Biochemist: The site on this thioredoxin family protein from Plebeiobacterium mixes amides and charged side chains with a few aromatic rings. How does a nanobody replace the water around those polar groups without leaving them unpaired?

The target is: MQTVTTHHEFEEKTNNNQGVIFYFSHDECSVCKVLLPKINEMVEEHFPYMQLCYCNIKLSPELAAQNRIFAVPSILVYFEEKPYFQFSRNLSISELKNAITRPYQMIFG

The starting nanobody is: QVQLQESGGGLVQPGGSLRLSCAASGSISSFLSVGWYRQPPGKQREWVATIFRSGRTNYADSVKGRFAISRDNAKNTVYLQMNDLKPEDTAVYYCNAKHRKDESWGQGTQVTVSS

Backbone model:
């Protein structure tokens, strides 16, 4: 899982991958720490062509603000250089999986 | 454990053209994407262009309209046609291929644009 800190790194990920998941968190979020390994496992099993990236909002506050990330955990999903889905706070693994499944199949299937 | 080898670099005058090749040791149709990066003298490596498995292409703004990426699956080769070259295009050009979470990089080919 790759870390994204700068806007340039963020743009490179969206331009170089047809599917990217950005996970926004920080070190003091205990819910985020429990949730991240579950998200990673679900992505590895069901969406192997998606790139999962981590963004620490305390290290990259400008990047978080530019993407309207005001709480953690938050997820931002890009397909084909465009924001497709944003999910924050009450994250459900199955809701995330369901949201991604159809566009993933259309692009990679 | 796919190996990538770039070729086609050289010295060219401003306004000139070069075609870079990236030959793969295995089938390129199995990669999610193949792309070109460049590292100008004393600067960080920067993205140039990508061709996805679907055939969709994407370019950095600095090269749009001047560079074209393409591939030949039968020859397992990806090409970068570089037209209207400028001194700022001077760099070592690297080929990159992605398959799932794995990446492969070539060793690079030097392009120098100078009068």
């Amino acid at each position: 899982m790759q870390t994204v800190t700068t806007h340039h790194e963020f743009e490179e990920k969206t331009n170089n991958n047809q599917g990217v998941i950005f996970y926004f968190s920080h070190d003091e979020c205990s819910v985020c720490k429990v949730l991240l390994p579950k998200i990673n496992e679900m992505v590895e099993e069901h969406f192997p062509y998606m790139q999962l990236c981590y963004c620490n909002i305390k290290l990259s506050p400008e990047l978080a603000a530019q993407n309207r990330i005001f709480a953690v955990p938050s997820i931002l999903v890009y397909f084909e250089e465009k924001p497709y889905f944003q999910f924050s706070r009450n994250l459900s693994i199955s809701e995330l999986k369901n949201a991604i499944t159809r566009p993933y199949q259309m692009i990679f299937g | 454990q796919v190996q990538l080898q770039e070729s086609g670099g050289g010295l060219v005058q401003p306004g000139g053209s070069l075609r870079l090749s990236c030959a793969a040791s295995g089938s390129i149709s199995s990669f999610l994407s193949v792309g070109w990066y460049r590292q100008p003298p004393g600067k960080q490596r920067e993205w140039v262009a990508t061709i996805f498995r679907s055939g969709r292409t994407n370019y950095a703004d600095s090269v749009k309209g001047r560079f074209a990426i393409s591939r030949d699956n039968a020859k397992n080769t990806v090409y970068l046609q570089m037209n209207d070259l400028k001194p700022e295009d001077t760099a070592v050009y690297y080929c990159n291929a992605k398959h799932r979470k794995d990446e492969s990089w070539g060793q690079g080919t030097q392009v120098t644009v100078s009068s």

Structural biologist: Every structure and binding change here is computed, with nothing measured at the bench. Numbering runs sequentially along each chain, without an antibody scheme. Swaps are always in the nanobody, and each mutant is compared with the template, the best design so far.

Biochemist: If we make S33H, R56Y and R100T, do we lose affinity?

Structural biologist: Yes, predicted affinity falls sharply. In CDR1, S33 only grazes target N16. R56 in CDR2 forms a salt bridge with target E81, and R100 in CDR3 lies against target Y49. The mutant has no reliable placement; losing the charge pair may contribute.

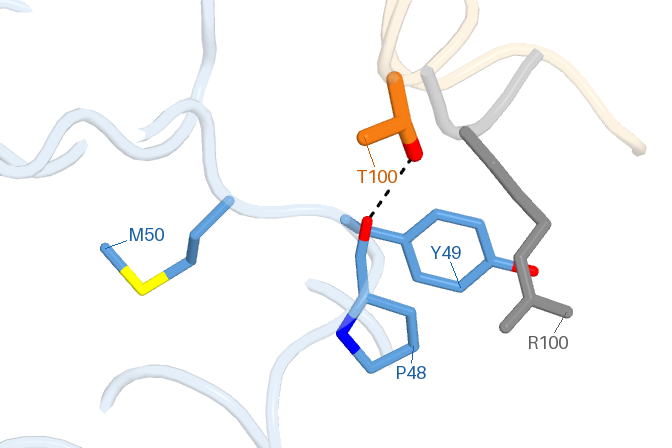
R100T near target P48, Y49 and M50, with the old side chain gray, the new one orange and target residues blue. Dashes in these pictures mark polar contacts in a single prediction; the text counts only contacts that most of the models share.

Biochemist: I only have budget for improvements. Does F52L with R56L qualify?

Structural biologist: It doesn't; predicted binding drops steeply, leaving the complex uncertain. F52 in CDR2 rests on target N16, N17 and Q18. Leucine offers neither that flat ring nor the charge of R56.

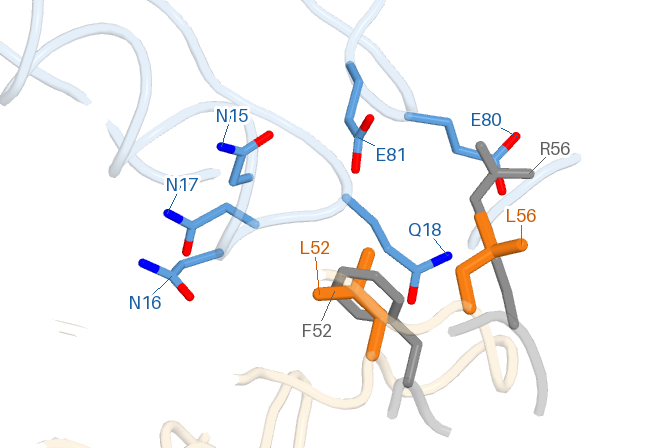
F52L and R56L with target N15 to Q18, E80 and E81.

Biochemist: Does binding survive F31L, L32A and K101N intact?

Structural biologist: Yes, and it is predicted to improve, so this becomes the template. In CDR1, L31 brushes target Y49, while A32 keeps Y49 but gives up target F108. In CDR3, position 101 trades a salt bridge with target E44 for a hydrogen bond to target N40. The nanobody's R53 and S54 now engage target Y49 and Q18, respectively. Perhaps CDR2 settles closer, but no single swap can take the credit.

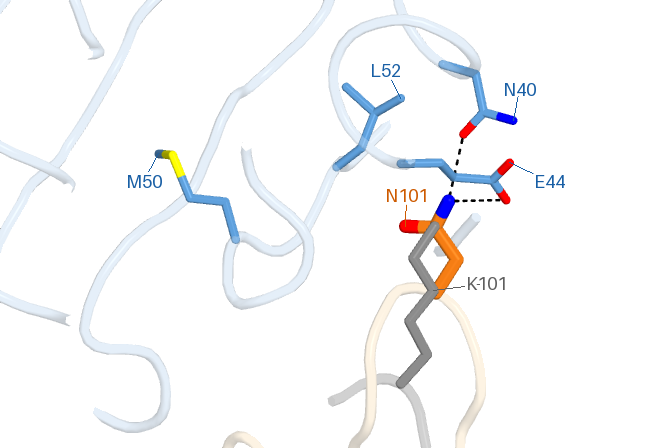
K101N with target N40, E44, M50 and L52.

Biochemist: Predict how S30T, S33G and N101L affect complex formation.

Structural biologist: It is predicted to be disfavoured. T30 in CDR1 gains a backbone hydrogen bond to target Y49, but G33 loses touch with the target. L101 abandons target N40 and leans on E44, whose carboxylate is probably a poor neighbour for hydrocarbon.

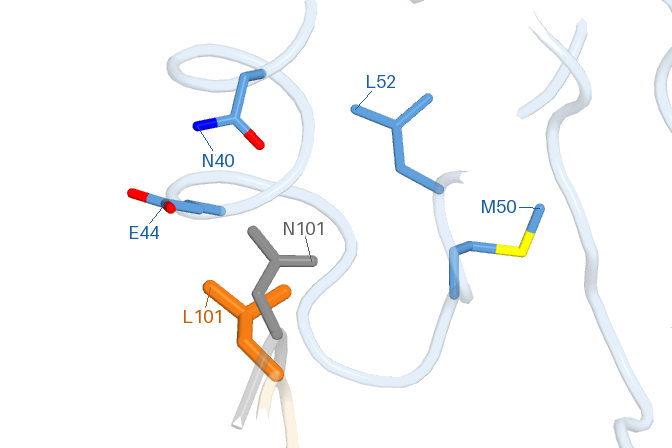
N101L with target N40, E44, M50 and L52.

Biochemist: How do R53A, S54T and N101H affect the thermodynamic favourability of binding?

Structural biologist: It goes down in the prediction. T54 keeps its bond to target Q18 and adds contact with I107, while H101 exchanges target N40 for E44. Alanine cannot replace R53, which lies along target Y49 and hydrogen bonds to it and to the F108 backbone. That is a plausible cost.

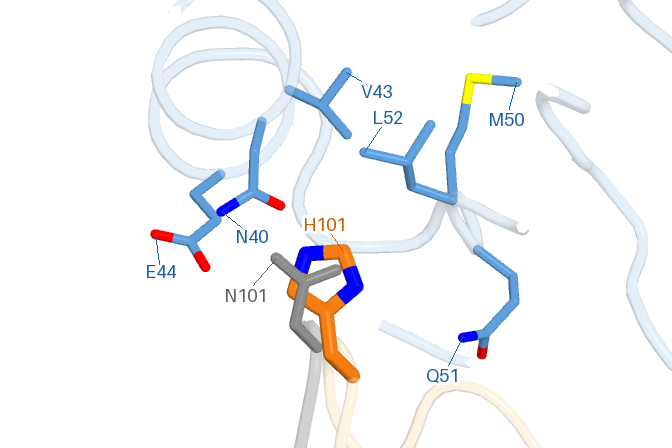
N101H with target N40, V43, E44 and M50 to L52.

Biochemist: Does R56S with N58H help or hurt?

Structural biologist: It is predicted to hurt badly, and no dependable complex emerges. Serine cannot make the salt bridge to target E81. N58, also in CDR2, hydrogen bonds to E81 and the target's N15 backbone, so both swaps disturb the same polar network.

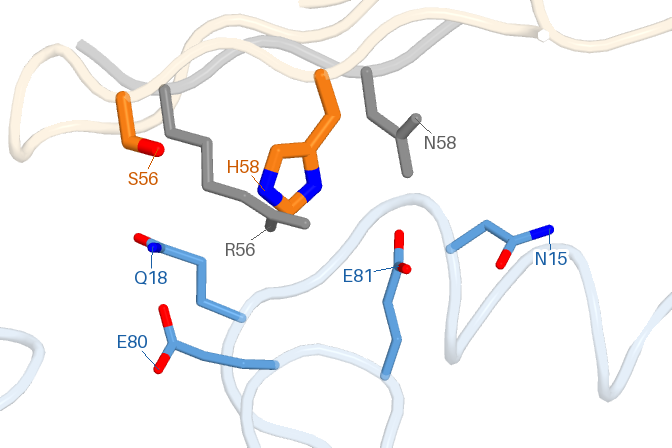
R56S and N58H with target N15, Q18, E80 and E81.

Biochemist: Do we lose affinity with A32P alone?

Structural biologist: Yes, heavily, by prediction, and the docking becomes uncertain. A32 sits against target Y49. Proline removes a backbone NH and restricts the chain, which may distort CDR1.

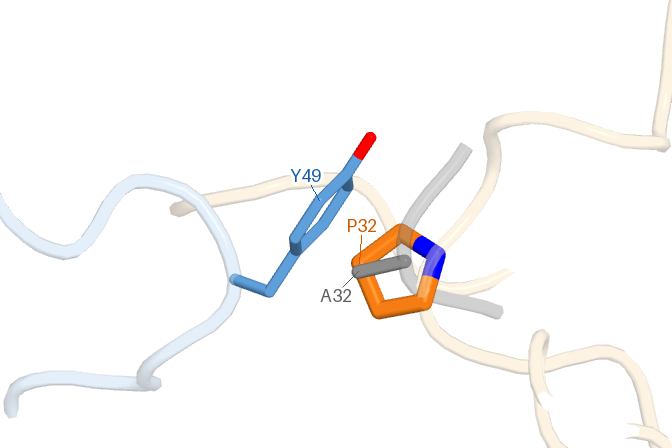
A32P beside target Y49.

Biochemist: Does S30R with R53G earn a place in my budget?

Structural biologist: No, expected binding falls a long way, with no trustworthy arrangement. S30 only skims target Y49, whereas glycine strips away the side chain linking position 53 to target Y49 and F108. That seems the likelier culprit.

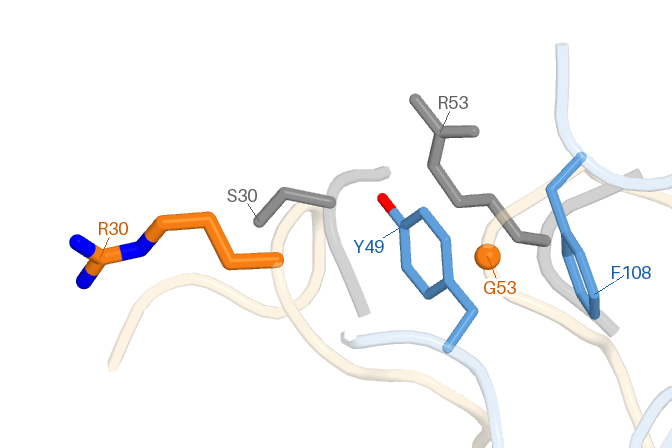
S30R and R53G with target Y49 and F108.

Biochemist: Does binding come through S54N intact?

Structural biologist: Yes, and predicted binding improves, giving a new template. Like serine, asparagine hydrogen bonds to target Q18. Its longer amide may pair more comfortably, though the contacts don't explain the gain. Meanwhile the nanobody's N101 shifts from target N40 to E44, and R100 loses a backbone bond to target P48.

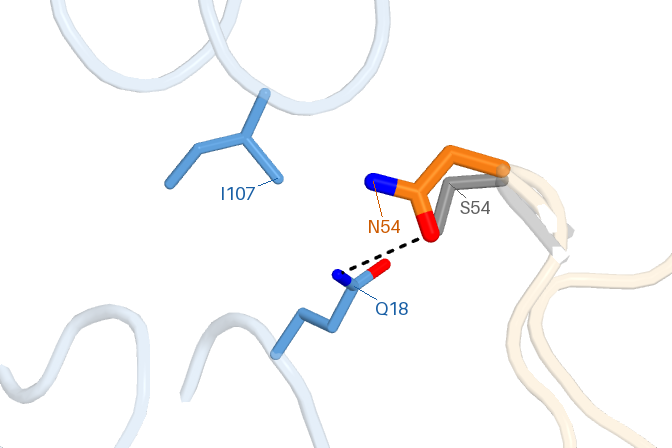
S54N with target Q18 and I107.

Biochemist: What do you predict for complex formation with F52T?

Structural biologist: It is strongly disfavoured, with no clear binding mode. This lone swap implicates the phenylalanine directly: small, branched threonine probably cannot cover the target's N16 to Q18 stretch.

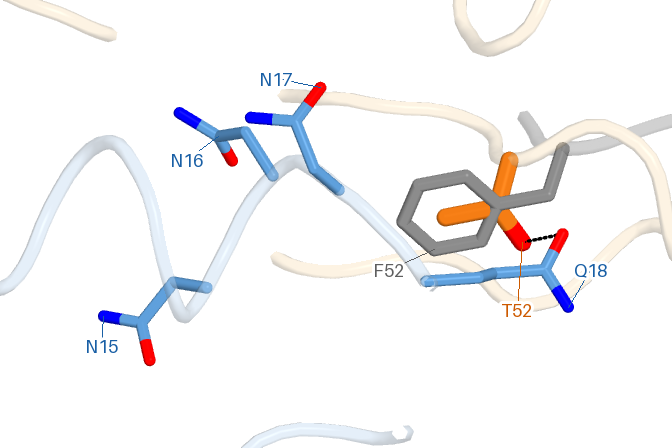
F52T with target N15 to Q18.

Biochemist: What do S30V, R100F and N101I do to the favourability of binding?

Structural biologist: It plunges in the prediction, and the interface is unresolved. In the template, S30 bonds through its backbone to target Y49, R100 touches target P48, and N101 bonds to target E44. The replacements are all nonpolar, and isoleucine cannot maintain that last bond.

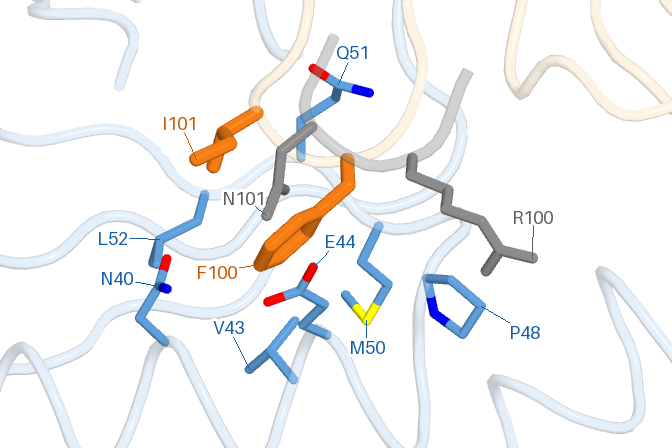
R100F and N101I with target N40, V43, E44, P48 and M50 to L52.

Biochemist: Do F52Y, N54Y and N58P help or hurt?

Structural biologist: They are predicted to hurt severely, leaving no credible fit. The tyrosines add bulk around target Q18, and proline cannot reproduce the bonds from N58 to target N15 and E81. Whether Y52 alone is tolerated remains open.

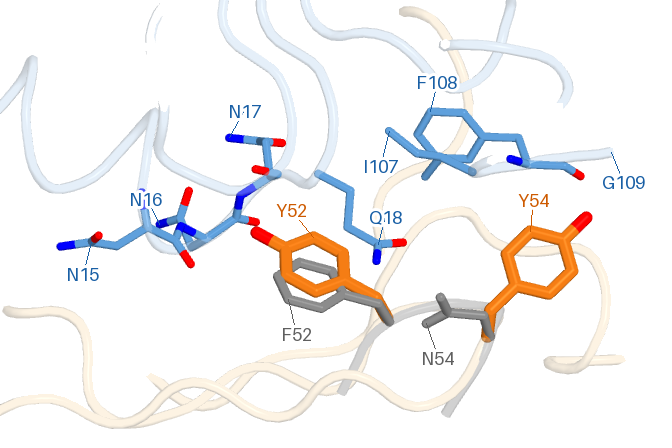
F52Y and N54Y laid onto the template's pose, with target N15 to Q18 and I107 to G109.

Biochemist: If we make S30R and R53I, does affinity suffer?

Structural biologist: Yes, predicted affinity falls. I53 contacts target Y49 and F108 but cannot hydrogen bond through its side chain. R30 takes over the bond to the F108 backbone, apparently without compensating fully, and the nanobody's N101 loses target E44.

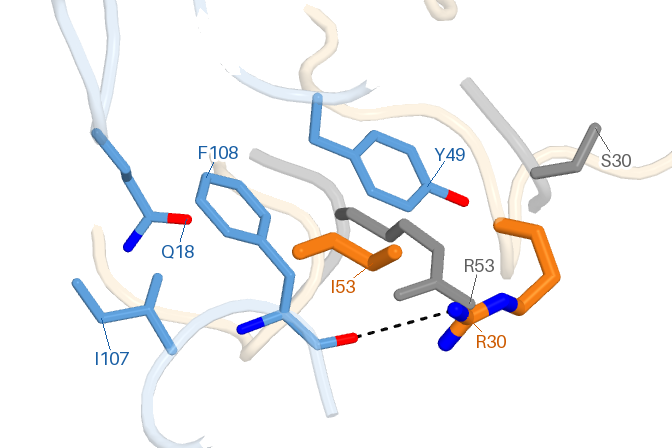
S30R and R53I with target Q18, Y49, I107 and F108.

Biochemist: Is N54I with R56K worth paying for?

Structural biologist: No, computed binding is far weaker and the placement unreliable. Isoleucine forfeits the hydrogen bond to target Q18. Lysine keeps the charge of R56, which now bridges target E80 and E81, so I suspect position 54 more.

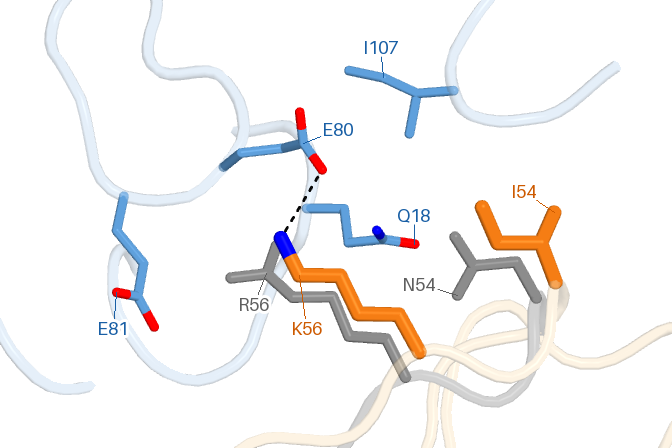
N54I and R56K with target Q18, E80, E81 and I107.

Biochemist: Does binding survive putting leucine back with A32L?

Structural biologist: It weakens in the prediction. Leucine touches target Y49 and regains F108, yet the nanobody's N101 loses its bond to target E44. Extra bulk may shift how the loops sit. This isolates a preference for alanine over leucine here.

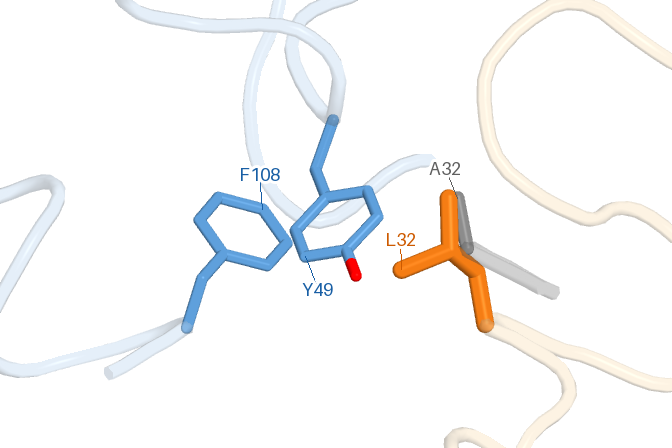
A32L with target Y49 and F108.

Biochemist: Predict complex formation for N58H, R100H and N101H.

Structural biologist: It is heavily disfavoured. H58 keeps the bond to target N15, and H100 gains one to the target's P48 backbone. However, H58 and H101 merely touch target E81 and E44, where the asparagines made hydrogen bonds. The nanobody's K98 also loses target N16 and N17, suggesting wider disruption.

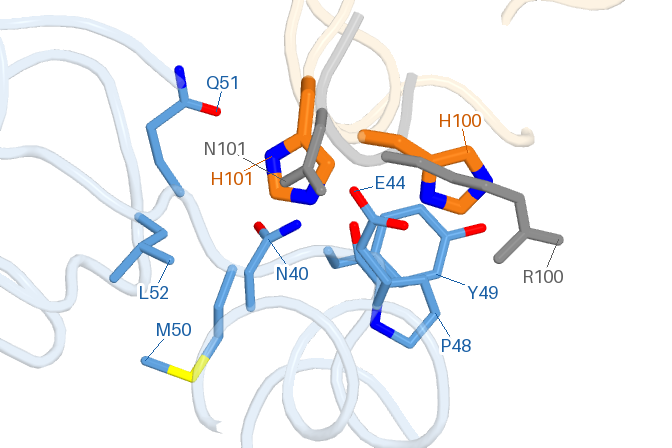
R100H and N101H with target N40, E44 and P48 to L52.

Biochemist: How does favourability respond to A32G and N101T?

Structural biologist: It goes down markedly in the prediction. Without its methyl group, position 32 hardly reaches target Y49. T101 touches target E44 without a hydrogen bond, and the nanobody's K98 loses target N16. Both replacements may simply be too short.

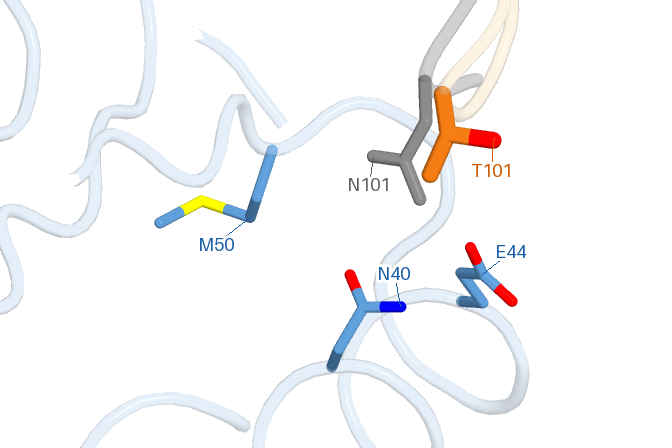
N101T with target N40, E44 and M50.

Biochemist: Does A32F with R53I help or hurt?

Structural biologist: It is expected to hurt greatly. F32 spreads over target P48 and Y49, while I53 again offers packing without the arginine's hydrogen bonds. The nanobody's W47 and T50 gain bonds to target N16, but K98 loses N16 and N17. The larger ring may be reseating the nanobody unfavourably.

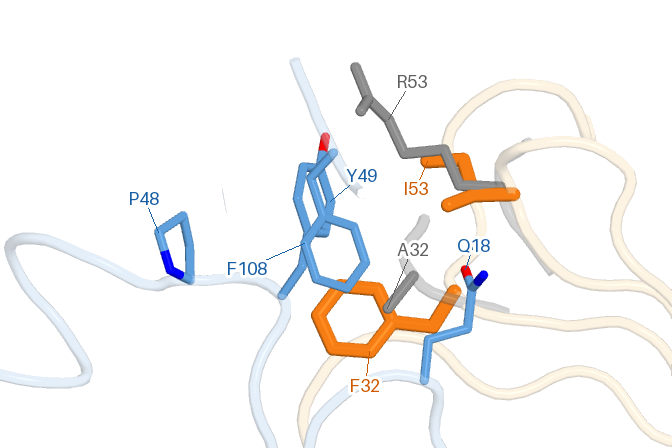
A32F and R53I with target Q18, P48, Y49 and F108.

Biochemist: If we make R56K and R100G, do we lose affinity?

Structural biologist: No, predicted affinity rises substantially, and both swaps are kept. K56 retains the salt bridge to target E80, though not E81. G100 replaces packing against target P48 with backbone hydrogen bonds to P48 and Q51. Nearby, H99 meets target Y49, N101 moves from target E44 to the L52 backbone, and E103 pairs with target K13. Glycine plausibly lets CDR3 lie closer, but its contribution isn't isolated.

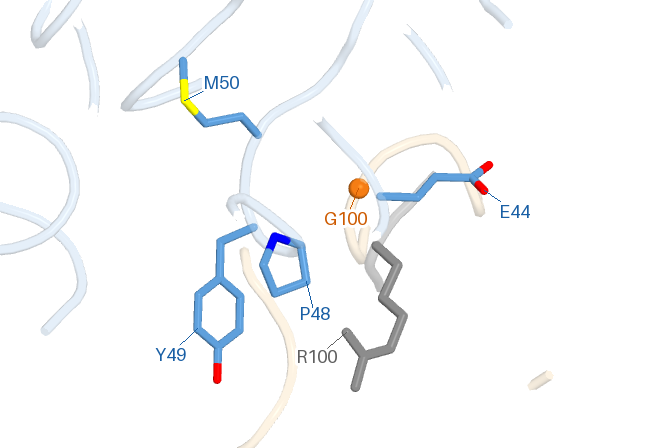
R100G with target E44 and P48 to M50.

Biochemist: Which design comes out best overall?

Structural biologist: That last mutant, carrying F31L, L32A, S54N, R56K, R100G and K101N. It is predicted to bind far better than the start, with a confidently modelled interface.

Its sequence is: QVQLQESGGGLVQPGGSLRLSCAASGSISSLASVGWYRQPPGKQREWVATIFRNGKTNYADSVKGRFAISRDNAKNTVYLQMNDLKPEDTAVYYCNAKHGNDESWGQGTQVTVSS

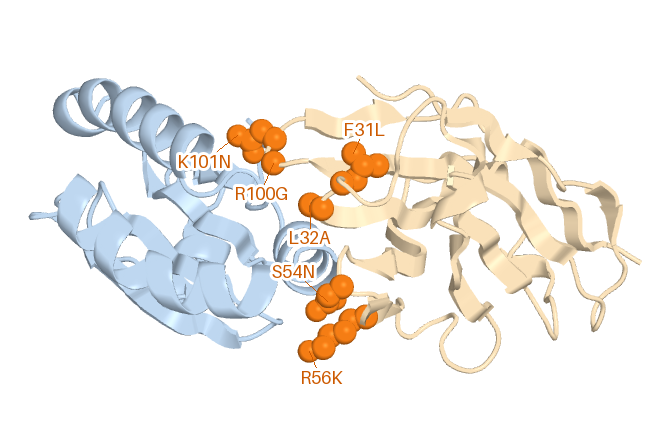
The final complex, with the target pale blue, the nanobody pale orange and side chains that differ from the start as orange spheres.

Biochemist: So what does this target want from a binder?

Structural biologist: The predictions favour a broad ring at 52 over target N16 to Q18, supported by framework Y37 and W47 and by K98, all meeting target N16. Around target Y49 they favour a small alanine at 32 and an arginine at 53 that both packs and hydrogen bonds. Asparagine suits 54, facing target Q18, and 58, facing target N15 and E81, with a positive charge at 56 for target E80.

In CDR3, the favoured combination has G100 and N101 hydrogen bonding along the target's P48 to L52 stretch, and E103 pairing with target K13. The predictions argue against proline or extra bulk at 32 and against threonine at 52. They also discourage nonpolar replacements at 53, 54, 56 and 101, although that evidence comes from combined swaps. On this polar surface, added packing seems a poor trade for lost hydrogen bonds.